# Covering a lysine-rich helical face with a small β-sheet

The surface at issue is a helical face with a greasy floor and a charged rim. Alanines, a phenylalanine and valines form the floor. Lysines and an arginine stand around it, with serines between them and a glycine-containing loop at one edge. This face belongs to a DUF2258 domain-containing protein from the TACK group of archaea, and the binder laid over it is an 83-residue minibinder built largely from β-strands. Every structure and outcome described here is computed, and none has been tested at the bench.

Target sequence: MPTLNTGLTISGGYSDKVRKTLFAQLAGSVKSGSLDSKEVARAVAELNQTLYKILVEKLKTGKGDVVRIRIDYDASEGNVKWLWKTLKIEFFKRTPDEEIGRTVDEALAELGKI

Starting binder sequence: GEKLEFIEIPGVEPKKWYGLFVLVVDANYRDEKGDLNWAFIYLDEKEKKVLSVTLMDKDTGEERDVDNFDYDEVMANVEEAQQ

Backbone model:
Amino acid sequence: MPTLNTGLTISGGYSDKVRKTLFAQLAGSVKSGSLDSKEVARAVAELNQTLYKILVEKLKTGKGDVVRIRIDYDASEGNVKWLWKTLKIEFFKRTPDEEIGRTVDEALAELGKI
Amino acid sequence: GEKLEFIEIPGVEPKKWYGLFVLVVDANYRDEKGDLNWAFIYLDEKEKKVLSVTLMDKDTGEERDVDNFDYDEVMANVEEAQQ
Repeated sequence: MPTLNTGLTISGGYSDKVRKTLFAQLAGSVKSGSLDSKEVARAVAELNQTLYKILVEKLKTGKGDVVRIRIDYDASEGNVKWLWKTLKIEFFKRTPDEEIGRTVDEALAELGKI
Repeated sequence: GEKLEFIEIPGVEPKKWYGLFVLVVDANYRDEKGDLNWAFIYLDEKEKKVLSVTLMDKDTGEERDVDNFDYDEVMANVEEAQQ
């Protein structure tokens, strides 16, 4: 059972990571003729459109947040079937820069660096 | 190889990208070395610009960004593939 796994990626680049990962994973199947490259492109578009609704519209991820996307698929019958119930998303929200900056300044002052 | 060429275009996907509308072209592309690549081409149709191109070698999976693709040439191939 193959799995598409983006690893940790910037949310603004999720669709590029999905595209590259699936084309790389299925390159051998396309070369052997068991899978049409048009079907790979179709499957990428389907997943990325679904992920847009989830990541951007529902979860409202910021462009600089971090996500990891995992989903199993079946490519054994000349098409790519996403196993939607296996879709797992990890979402890591960025701490605001102002909050981080204050903490950094406080620590540096406490340590006598400023 | 001897000639840069688009071999086929498996996919053309319009999408929204954080306030930008782009066209994403998935291409099977032969480069100057004669190697077969996937080319993932991001276009701004409104401004008629190539935003980025990533080539991925079909045998090794090696990726590189390139900046030598021409918008009009890419779109001519897209239009031909859609017929």

In the starting model, binder Trp38, Phe40 and Met56 cover target Phe23 and its neighbours. Binder Glu13 and Asp26 form salt bridges with target Arg19, while binder Tyr18 reaches the loop at target Gly12 and Lys63. Each candidate below changes one or two binder residues and is compared with the incumbent, the best design so far.

## The first strand, its loop and the centre of the sheet

The first candidate carries the replacements E8K, on the first strand, and Y18E, in the loop after it. It is predicted to bind more weakly than the incumbent, which stays. Glu8 hydrogen-bonds to target Ser37; Tyr18 hydrogen-bonds to target Ser11 and packs against Gly12 and Lys63. The model cannot place the altered binder reliably, so its new contacts are unknown. One plausible cause is the loss of Tyr18's aromatic ring, but the two changes are not separated.

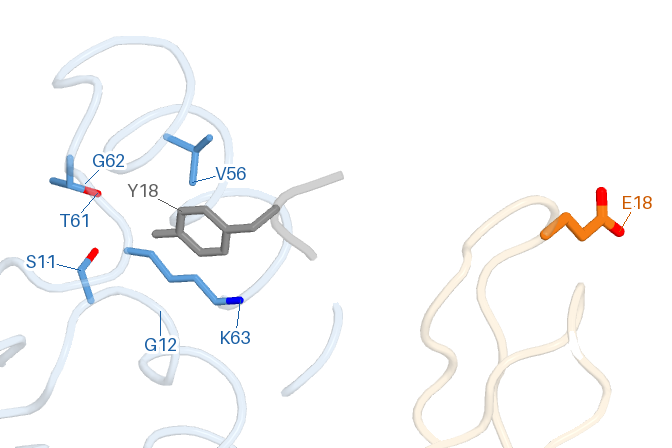
Y18E laid onto the earlier design's pose, with the old side chain gray, the new one orange and target Ser11, Gly12, Val56, Thr61, Gly62 and Lys63 blue. Each close-up shows one of several predicted models, with close polar atoms joined by dashes; the discussion ignores those that don't recur across predictions.

The next candidate pairs G11T, on the first strand, with F40L, on the third. Its predicted affinity is lower, and the incumbent is kept. Gly11 has only a marginal contact with target Ala41, whereas Phe40 lies against target Arg19, Lys20 and Phe23. Again no trustworthy arrangement emerges. Leucine is greasy but lacks an aromatic ring, which may matter here, though G11T could share the blame.

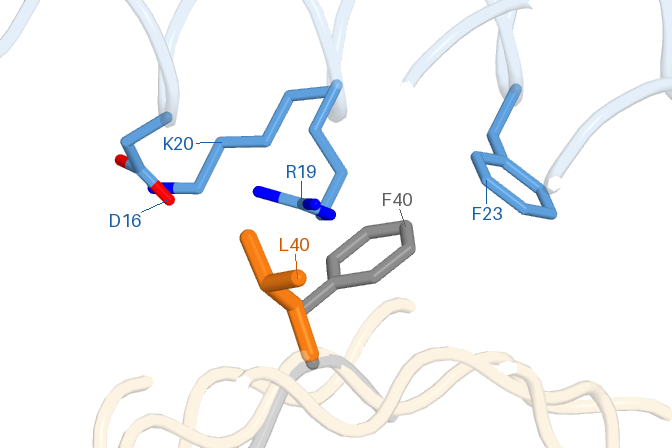
F40L laid onto the earlier design's pose, with target Asp16, Arg19, Lys20 and Phe23.

## The fifth strand and the middle of the sheet

K58R, in the loop before the fifth strand, and G61L, on that strand, are tried together. The pair scores far above the incumbent and becomes the new one. Position 61 had no steady contact as glycine; Leu61 now packs on target Ala24. Arg58 only grazes target Ala27, Val30 and Ser37. Elsewhere Tyr18 gains packing on Gly62, Asp26 on Ala41 and Trp38 on Ala27, while Glu8 loses its hydrogen bond to Ser37. The likeliest contributor is the greasy leucine side chain where there was none, but the pair is credited jointly.

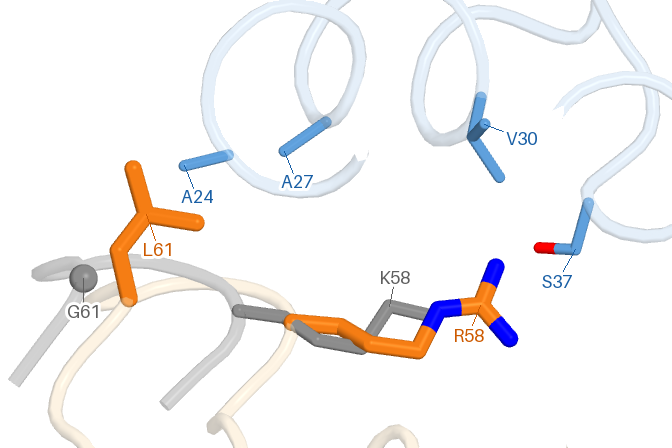
K58R and G61L, with target Ala24, Ala27, Val30 and Ser37.

F40A, on the third strand, is tried alone. It is predicted to weaken binding greatly, and the incumbent stands. Phe40 packs on target Arg19, Lys20 and Phe23, and with alanine there the model no longer settles on a dependable pose. Since nothing else changes, the loss belongs to this position. The probable reason is size: alanine is far too small to replace a phenyl ring.

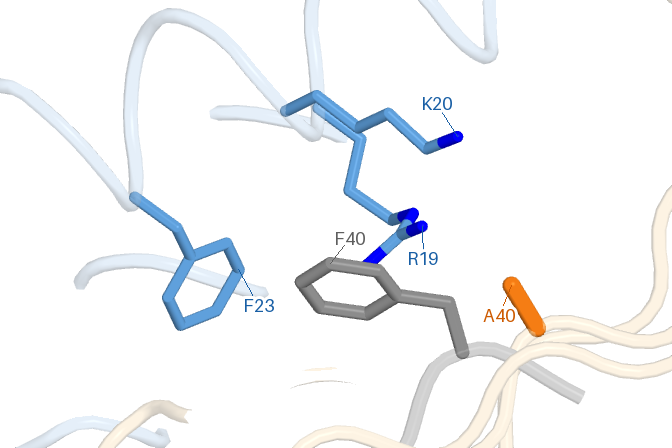
F40A, with target Arg19, Lys20 and Phe23.

Y42F, on the third strand, and M56A, on the fourth, form the next candidate. It scores far below the incumbent and is set aside. Phe42 still packs on target Asp16 but loses tyrosine's hydrogen bond to it. Ala56 keeps contact with target Phe23 but not with Lys20 or Ala24. The whole binder also shifts: Ile9, Gly11 and Val12 find new contacts with Arg42, Gln49 and Ala45, while Tyr18 and Val24 lose theirs with Thr61, Gly62 and Arg19. Both replacements remove something useful, a hydroxyl in one case and bulk in the other, and their shares cannot be told apart.

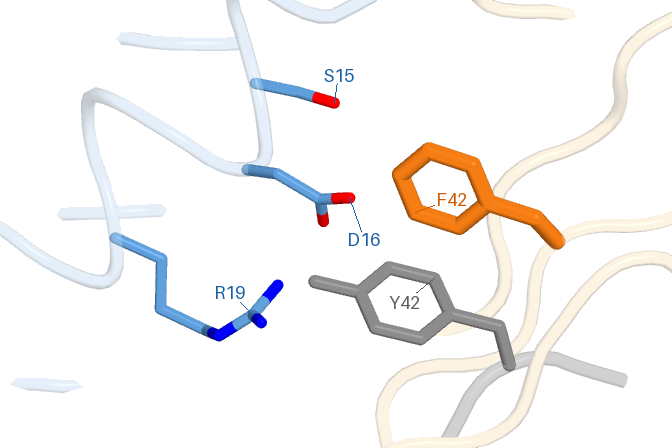
Y42F, with target Ser15, Asp16 and Arg19.

## The charged rim around Arg19 and Lys20

This candidate combines E13R, on the first strand, with D26S, on the second. Predicted affinity is much lower, so neither replacement is carried forward. Glu13 and Asp26 both form salt bridges with target Arg19, and Asp26 also packs on Phe23 and Ala41. The variant's position is too uncertain to read. Charge offers a simple explanation: one partner of Arg19 becomes positive and the other neutral.

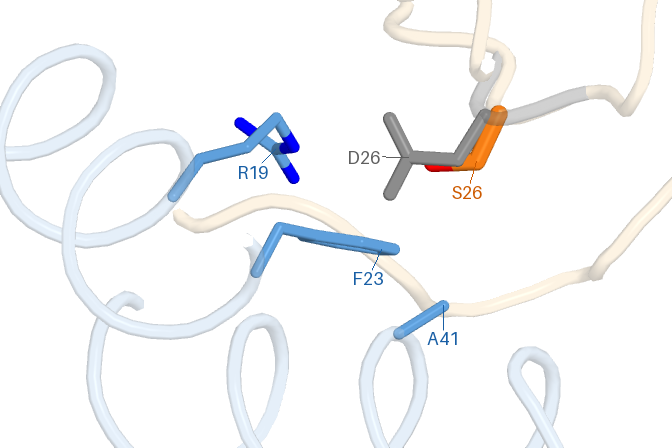
D26S laid onto the earlier design's pose, with target Arg19, Phe23 and Ala41.

T54L, on the fourth strand, is combined with E63W, on the fifth. The result is predicted to bind far more weakly, and the incumbent remains. Both original residues pack on target Lys20, and Glu63 also forms a salt bridge with it. With both replaced, the modelled interface loses its definition. Giving up a negative charge beside a lysine may be part of the cost, but the separate effects are unknown.

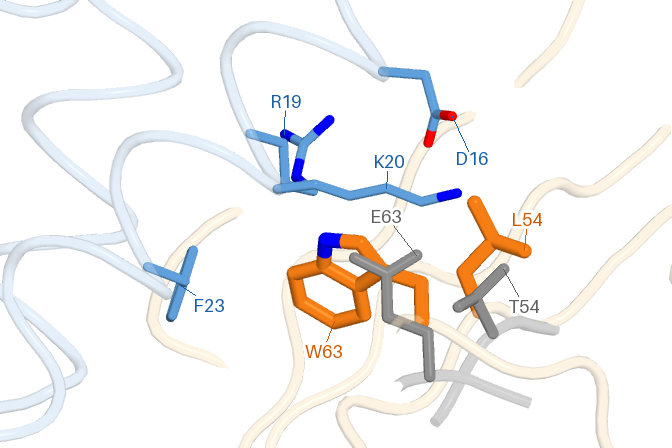
T54L and E63W laid onto the earlier design's pose, with target Asp16, Arg19, Lys20 and Phe23.

F21Y, on the second strand, comes with F40M, on the third. Together they are predicted to weaken binding greatly, and the incumbent is unchanged. Phe21 has no steady contact with the target, while Phe40 packs on Arg19, Lys20 and Phe23. No reliable contacts can be assigned to the new side chains. Methionine is long and greasy but not aromatic, so the missing ring is again a reasonable suspect, with F21Y as a possible accomplice.

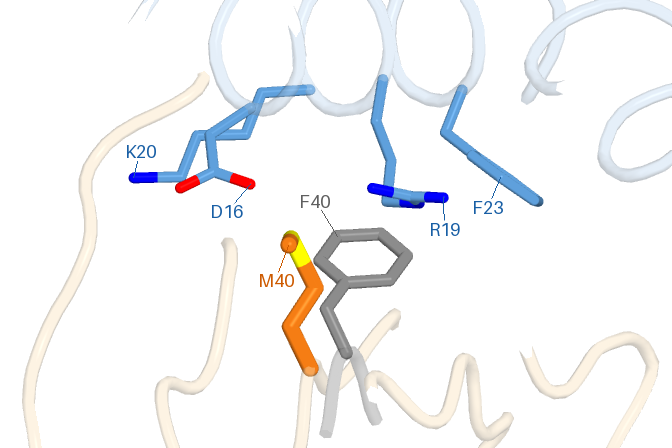
F40M, with target Asp16, Arg19, Lys20 and Phe23.

K15I, on the first strand, and Y42R, on the third, are introduced together. This candidate scores far below the incumbent and goes no further. Lys15 merely brushes target Ser15, but Tyr42 both packs on and hydrogen-bonds to target Asp16. The prediction leaves the variant without a settled position. Arginine's charge should in principle suit an aspartate, so charge alone does not explain the result; nor do the contacts say which replacement does the harm.

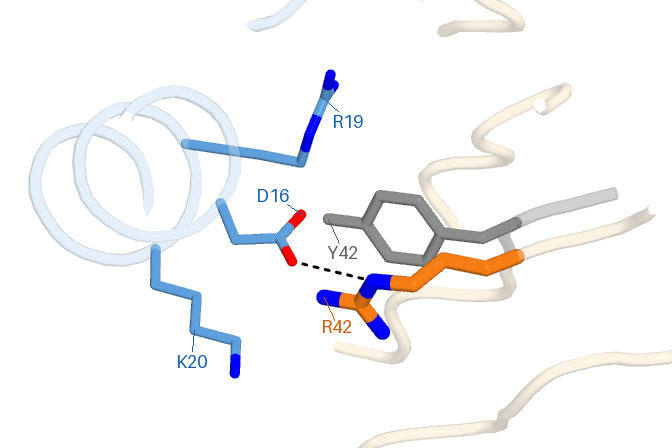
Y42R, with target Asp16, Arg19 and Lys20.

## The start of the first strand, near Ser37 and Lys38

I7T is a single replacement near the beginning of the first strand. It is predicted to bind far more weakly, and the incumbent holds. Ile7 packs on target Ser37; the threonine version yields no pose firm enough to interpret. Threonine is smaller and more polar than isoleucine, which may reduce its value as a packing residue here. That one modest contact hardly accounts for so large a fall.

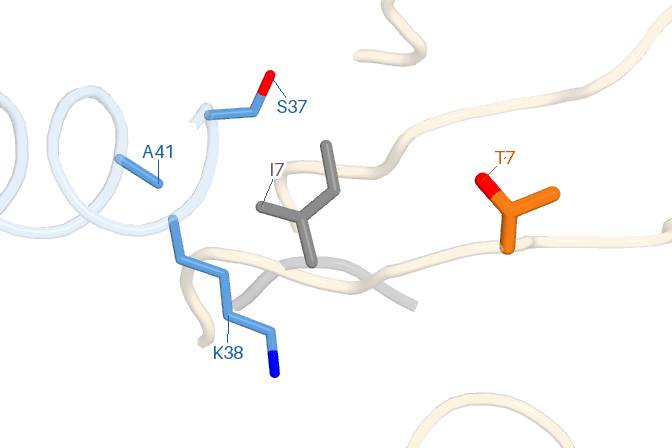
I7T laid onto the earlier design's pose, with target Ser37, Lys38 and Ala41.

P10L changes one residue further along the same strand. Its predicted affinity is far higher, and Leu10 enters the new incumbent. In the design it replaces, Pro10 only skims target Ala41 and Ala45, whereas Leu10 packs on Ser37 and Lys38. Glu8 also gains a salt bridge with Lys38, while Tyr18 gives up its packing on Val56 and its hydrogen bond to Thr61. Leucine's longer, more flexible side chain probably makes the better packing possible.

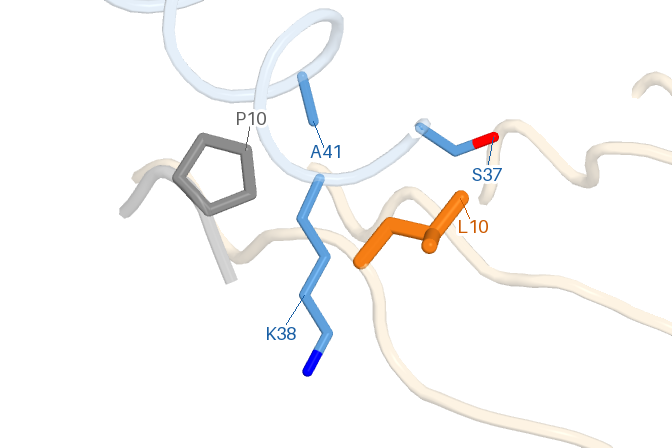
P10L, with the old binder laid onto the new pose, and target Ser37, Lys38 and Ala41.

L10Q returns to that position, accompanied by T54E on the fourth strand. The pair is predicted to weaken binding, and Leu10 and Thr54 stay. Gln10 still packs on target Ser37 but no longer on Lys38. Glu54 forms a salt bridge with Lys20, yet its negative charge also sits near target Asp16. Glu8 now packs on Lys38, and Glu63 no longer packs on Lys20. Swapping a greasy side chain for a polar one may hurt, as may the repulsion from Asp16; the data do not divide the loss.

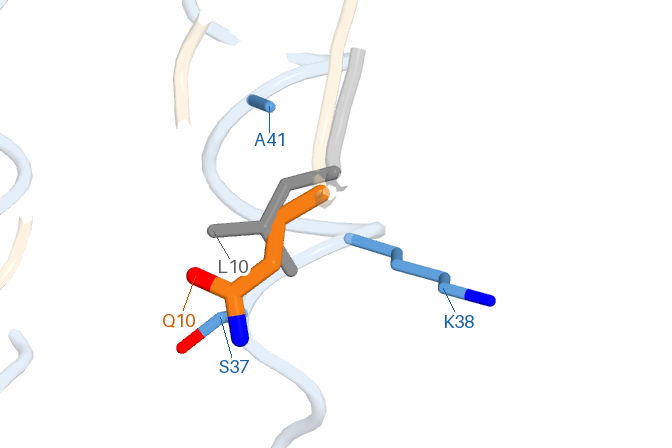
L10Q, with target Ser37, Lys38 and Ala41.

E8D and E13R alter two acids on the first strand. This candidate scores below the incumbent, which therefore stays. Asp8 has only a trace of contact with target Lys38, where Glu8 has a salt bridge. Arg13 still packs on target Ala45 but loses the salt bridge with Arg19. Val24 and Glu63 lose packing on Arg19 and Lys20, although Val25's backbone gains a hydrogen bond to Arg19 and Thr54 gains one to Lys20. Placing a positive charge near Arg19 is a likely burden, but E8D clouds the attribution.

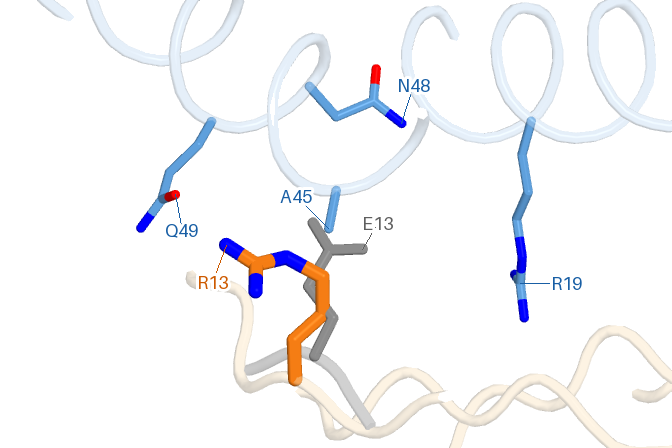
E13R, with target Arg19, Ala45, Asn48 and Gln49.

## Arg19 from the second and first strands

V24A trims a residue on the second strand. Predicted affinity is essentially unchanged, so the incumbent is retained. Val24 packs on target Arg19; Ala24 scarcely meets it. Meanwhile Tyr18 gains hydrogen bonds to Ser11 and Thr61 and packing on Val56. Those gains may offset the smaller side chain's lost contact.

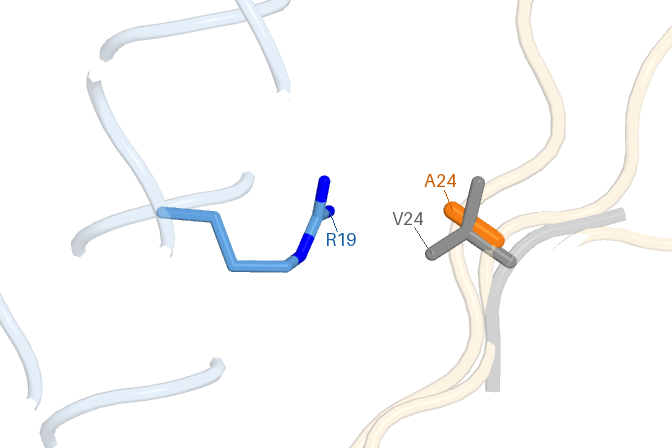
V24A, with target Arg19.

V12A and K15E are both on the first strand. Together they are predicted to bind more tightly, a plain gain, and both join the incumbent. Position 12 has no steady target contact before or after. Glu15 keeps the hydrogen bond to target Ser15 and adds a salt bridge with Arg19, while Glu13 loses its own. Trp17 exchanges a hydrogen bond to Gly12's backbone for one to Ser15, Tyr18 adds packing on Ser11 and Tyr14, and Glu63 loses packing on Lys20. Putting a negative charge beside Arg19 in place of a positive one is the likely benefit, though V12A cannot be excluded.

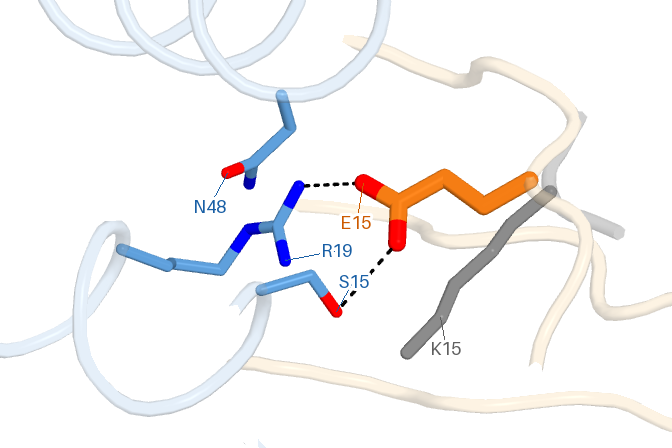
K15E, with target Ser15, Arg19 and Asn48.

## Trp38 and the outer parts of the first strand

W38M changes the third strand alone. It is predicted to bind more weakly, and Trp38 remains. Tryptophan packs on target Phe23, Ala27, Val30 and Ser37 and hydrogen-bonds to Ser37; methionine keeps only the packing on Phe23. Glu8's salt bridge with Lys38 disappears too. The loss probably reflects methionine's smaller, non-aromatic side chain, which covers less of the greasy floor.

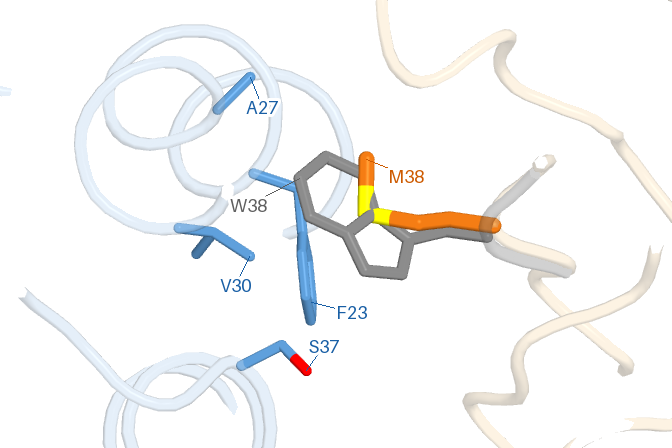
W38M, with target Phe23, Ala27, Val30 and Ser37.

W17N and Y18I sit side by side where the first strand runs into its loop. The candidate scores level with the incumbent, which is kept. Asn17 retains the hydrogen bond to target Ser15, adds one to Gly12's backbone and packs on Tyr14 and Tyr52; its own backbone also hydrogen-bonds to Lys63. Ile18 loses Tyr18's hydrogen bonds to Ser11's backbone and Thr61, and most of its packing. Near Lys20, Glu63 gains a salt bridge as Thr54 loses a hydrogen bond. Gains at 17 may balance losses at 18, but neither is tested alone.

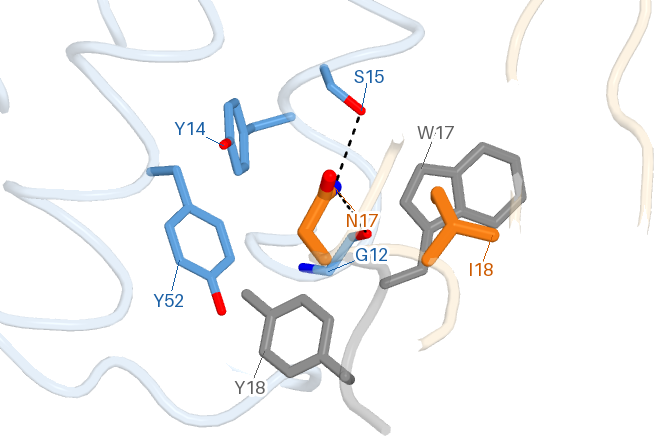
W17N and Y18I, with the old binder laid onto the new pose, and target Gly12, Tyr14, Ser15 and Tyr52.

K16S shortens a side chain on the first strand. No real change in affinity is predicted, and Lys16 stays. Either residue packs on target Tyr52, although Glu13 loses its packing on Ala45. The lysine's length and charge therefore seem to add little here.

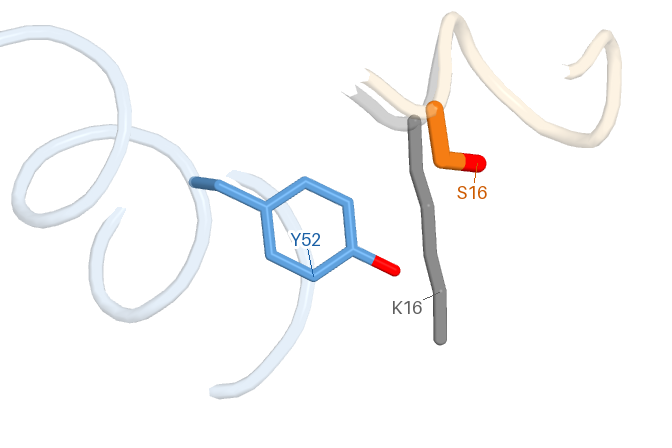
K16S, with target Tyr52.

E8D is now tried by itself. Predicted binding is about equal, and the incumbent keeps Glu8. The glutamate forms a salt bridge with target Lys38; the aspartate, one carbon shorter, makes no steady contact. That salt bridge apparently contributes little to the prediction in this setting.

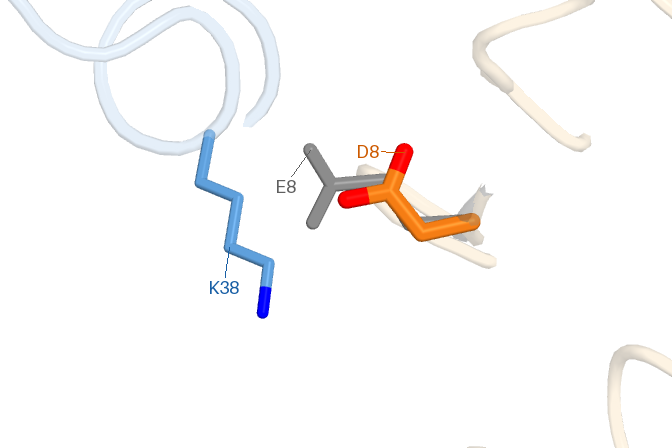
E8D, with target Lys38.

## The assembled interface

The best design overall is the incumbent carrying K58R, G61L, P10L, V12A and K15E. It is predicted to bind far more tightly than the starting design, through a confidently modelled interface.

Final binder sequence: GEKLEFIEILGAEPEKWYGLFVLVVDANYRDEKGDLNWAFIYLDEKEKKVLSVTLMDRDTLEERDVDNFDYDEVMANVEEAQQ

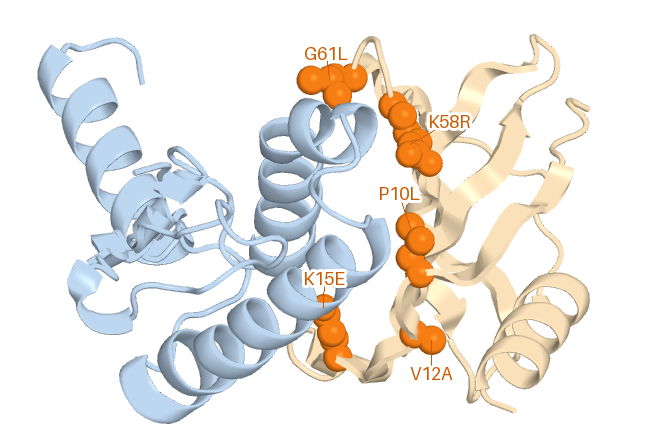
The whole final complex, with the target pale blue, the binder pale orange and the side chains that differ from the start shown as orange spheres.

## What this target wants from a binder

The predictions favor a broad aromatic centre. Position 40 calls for phenylalanine: alanine alone is much worse, and leucine and methionine also fail, though each has a companion change. Position 38 favors tryptophan over methionine, in a direct test. Around this centre, leucine at 61 offers packing on target Ala24, although its gain arrives together with K58R.

At the Ser37 and Lys38 edge, leucine at 10 is clearly preferred to proline, and isoleucine at 7 to threonine. Glutamine at 10 also does worse, but only alongside T54E.

Target Arg19 calls for acids nearby. Asp26 and Glu15 supply them in the final model, and Glu13 remains close. Arginine at 13 appears in two weaker candidates, each with a second change, so avoiding positive charge there is sensible rather than proven. Tyr42, which meets target Asp16, is also best kept, since phenylalanine and arginine both appear in much weaker pairs.

Other positions look more forgiving. V24A, K16S and, in the final setting, E8D leave the prediction nearly unchanged, as does the joint replacement of Trp17 and Tyr18. Glutamate at 18 does worse beside E8K, so that tolerance should not be stretched to every side chain. The predictions favor spending design effort on the aromatic centre, the greasy contacts at 7, 10 and 61, and negative charge around Arg19, while avoiding small replacements at the centre and a contact judged valuable merely because it is present.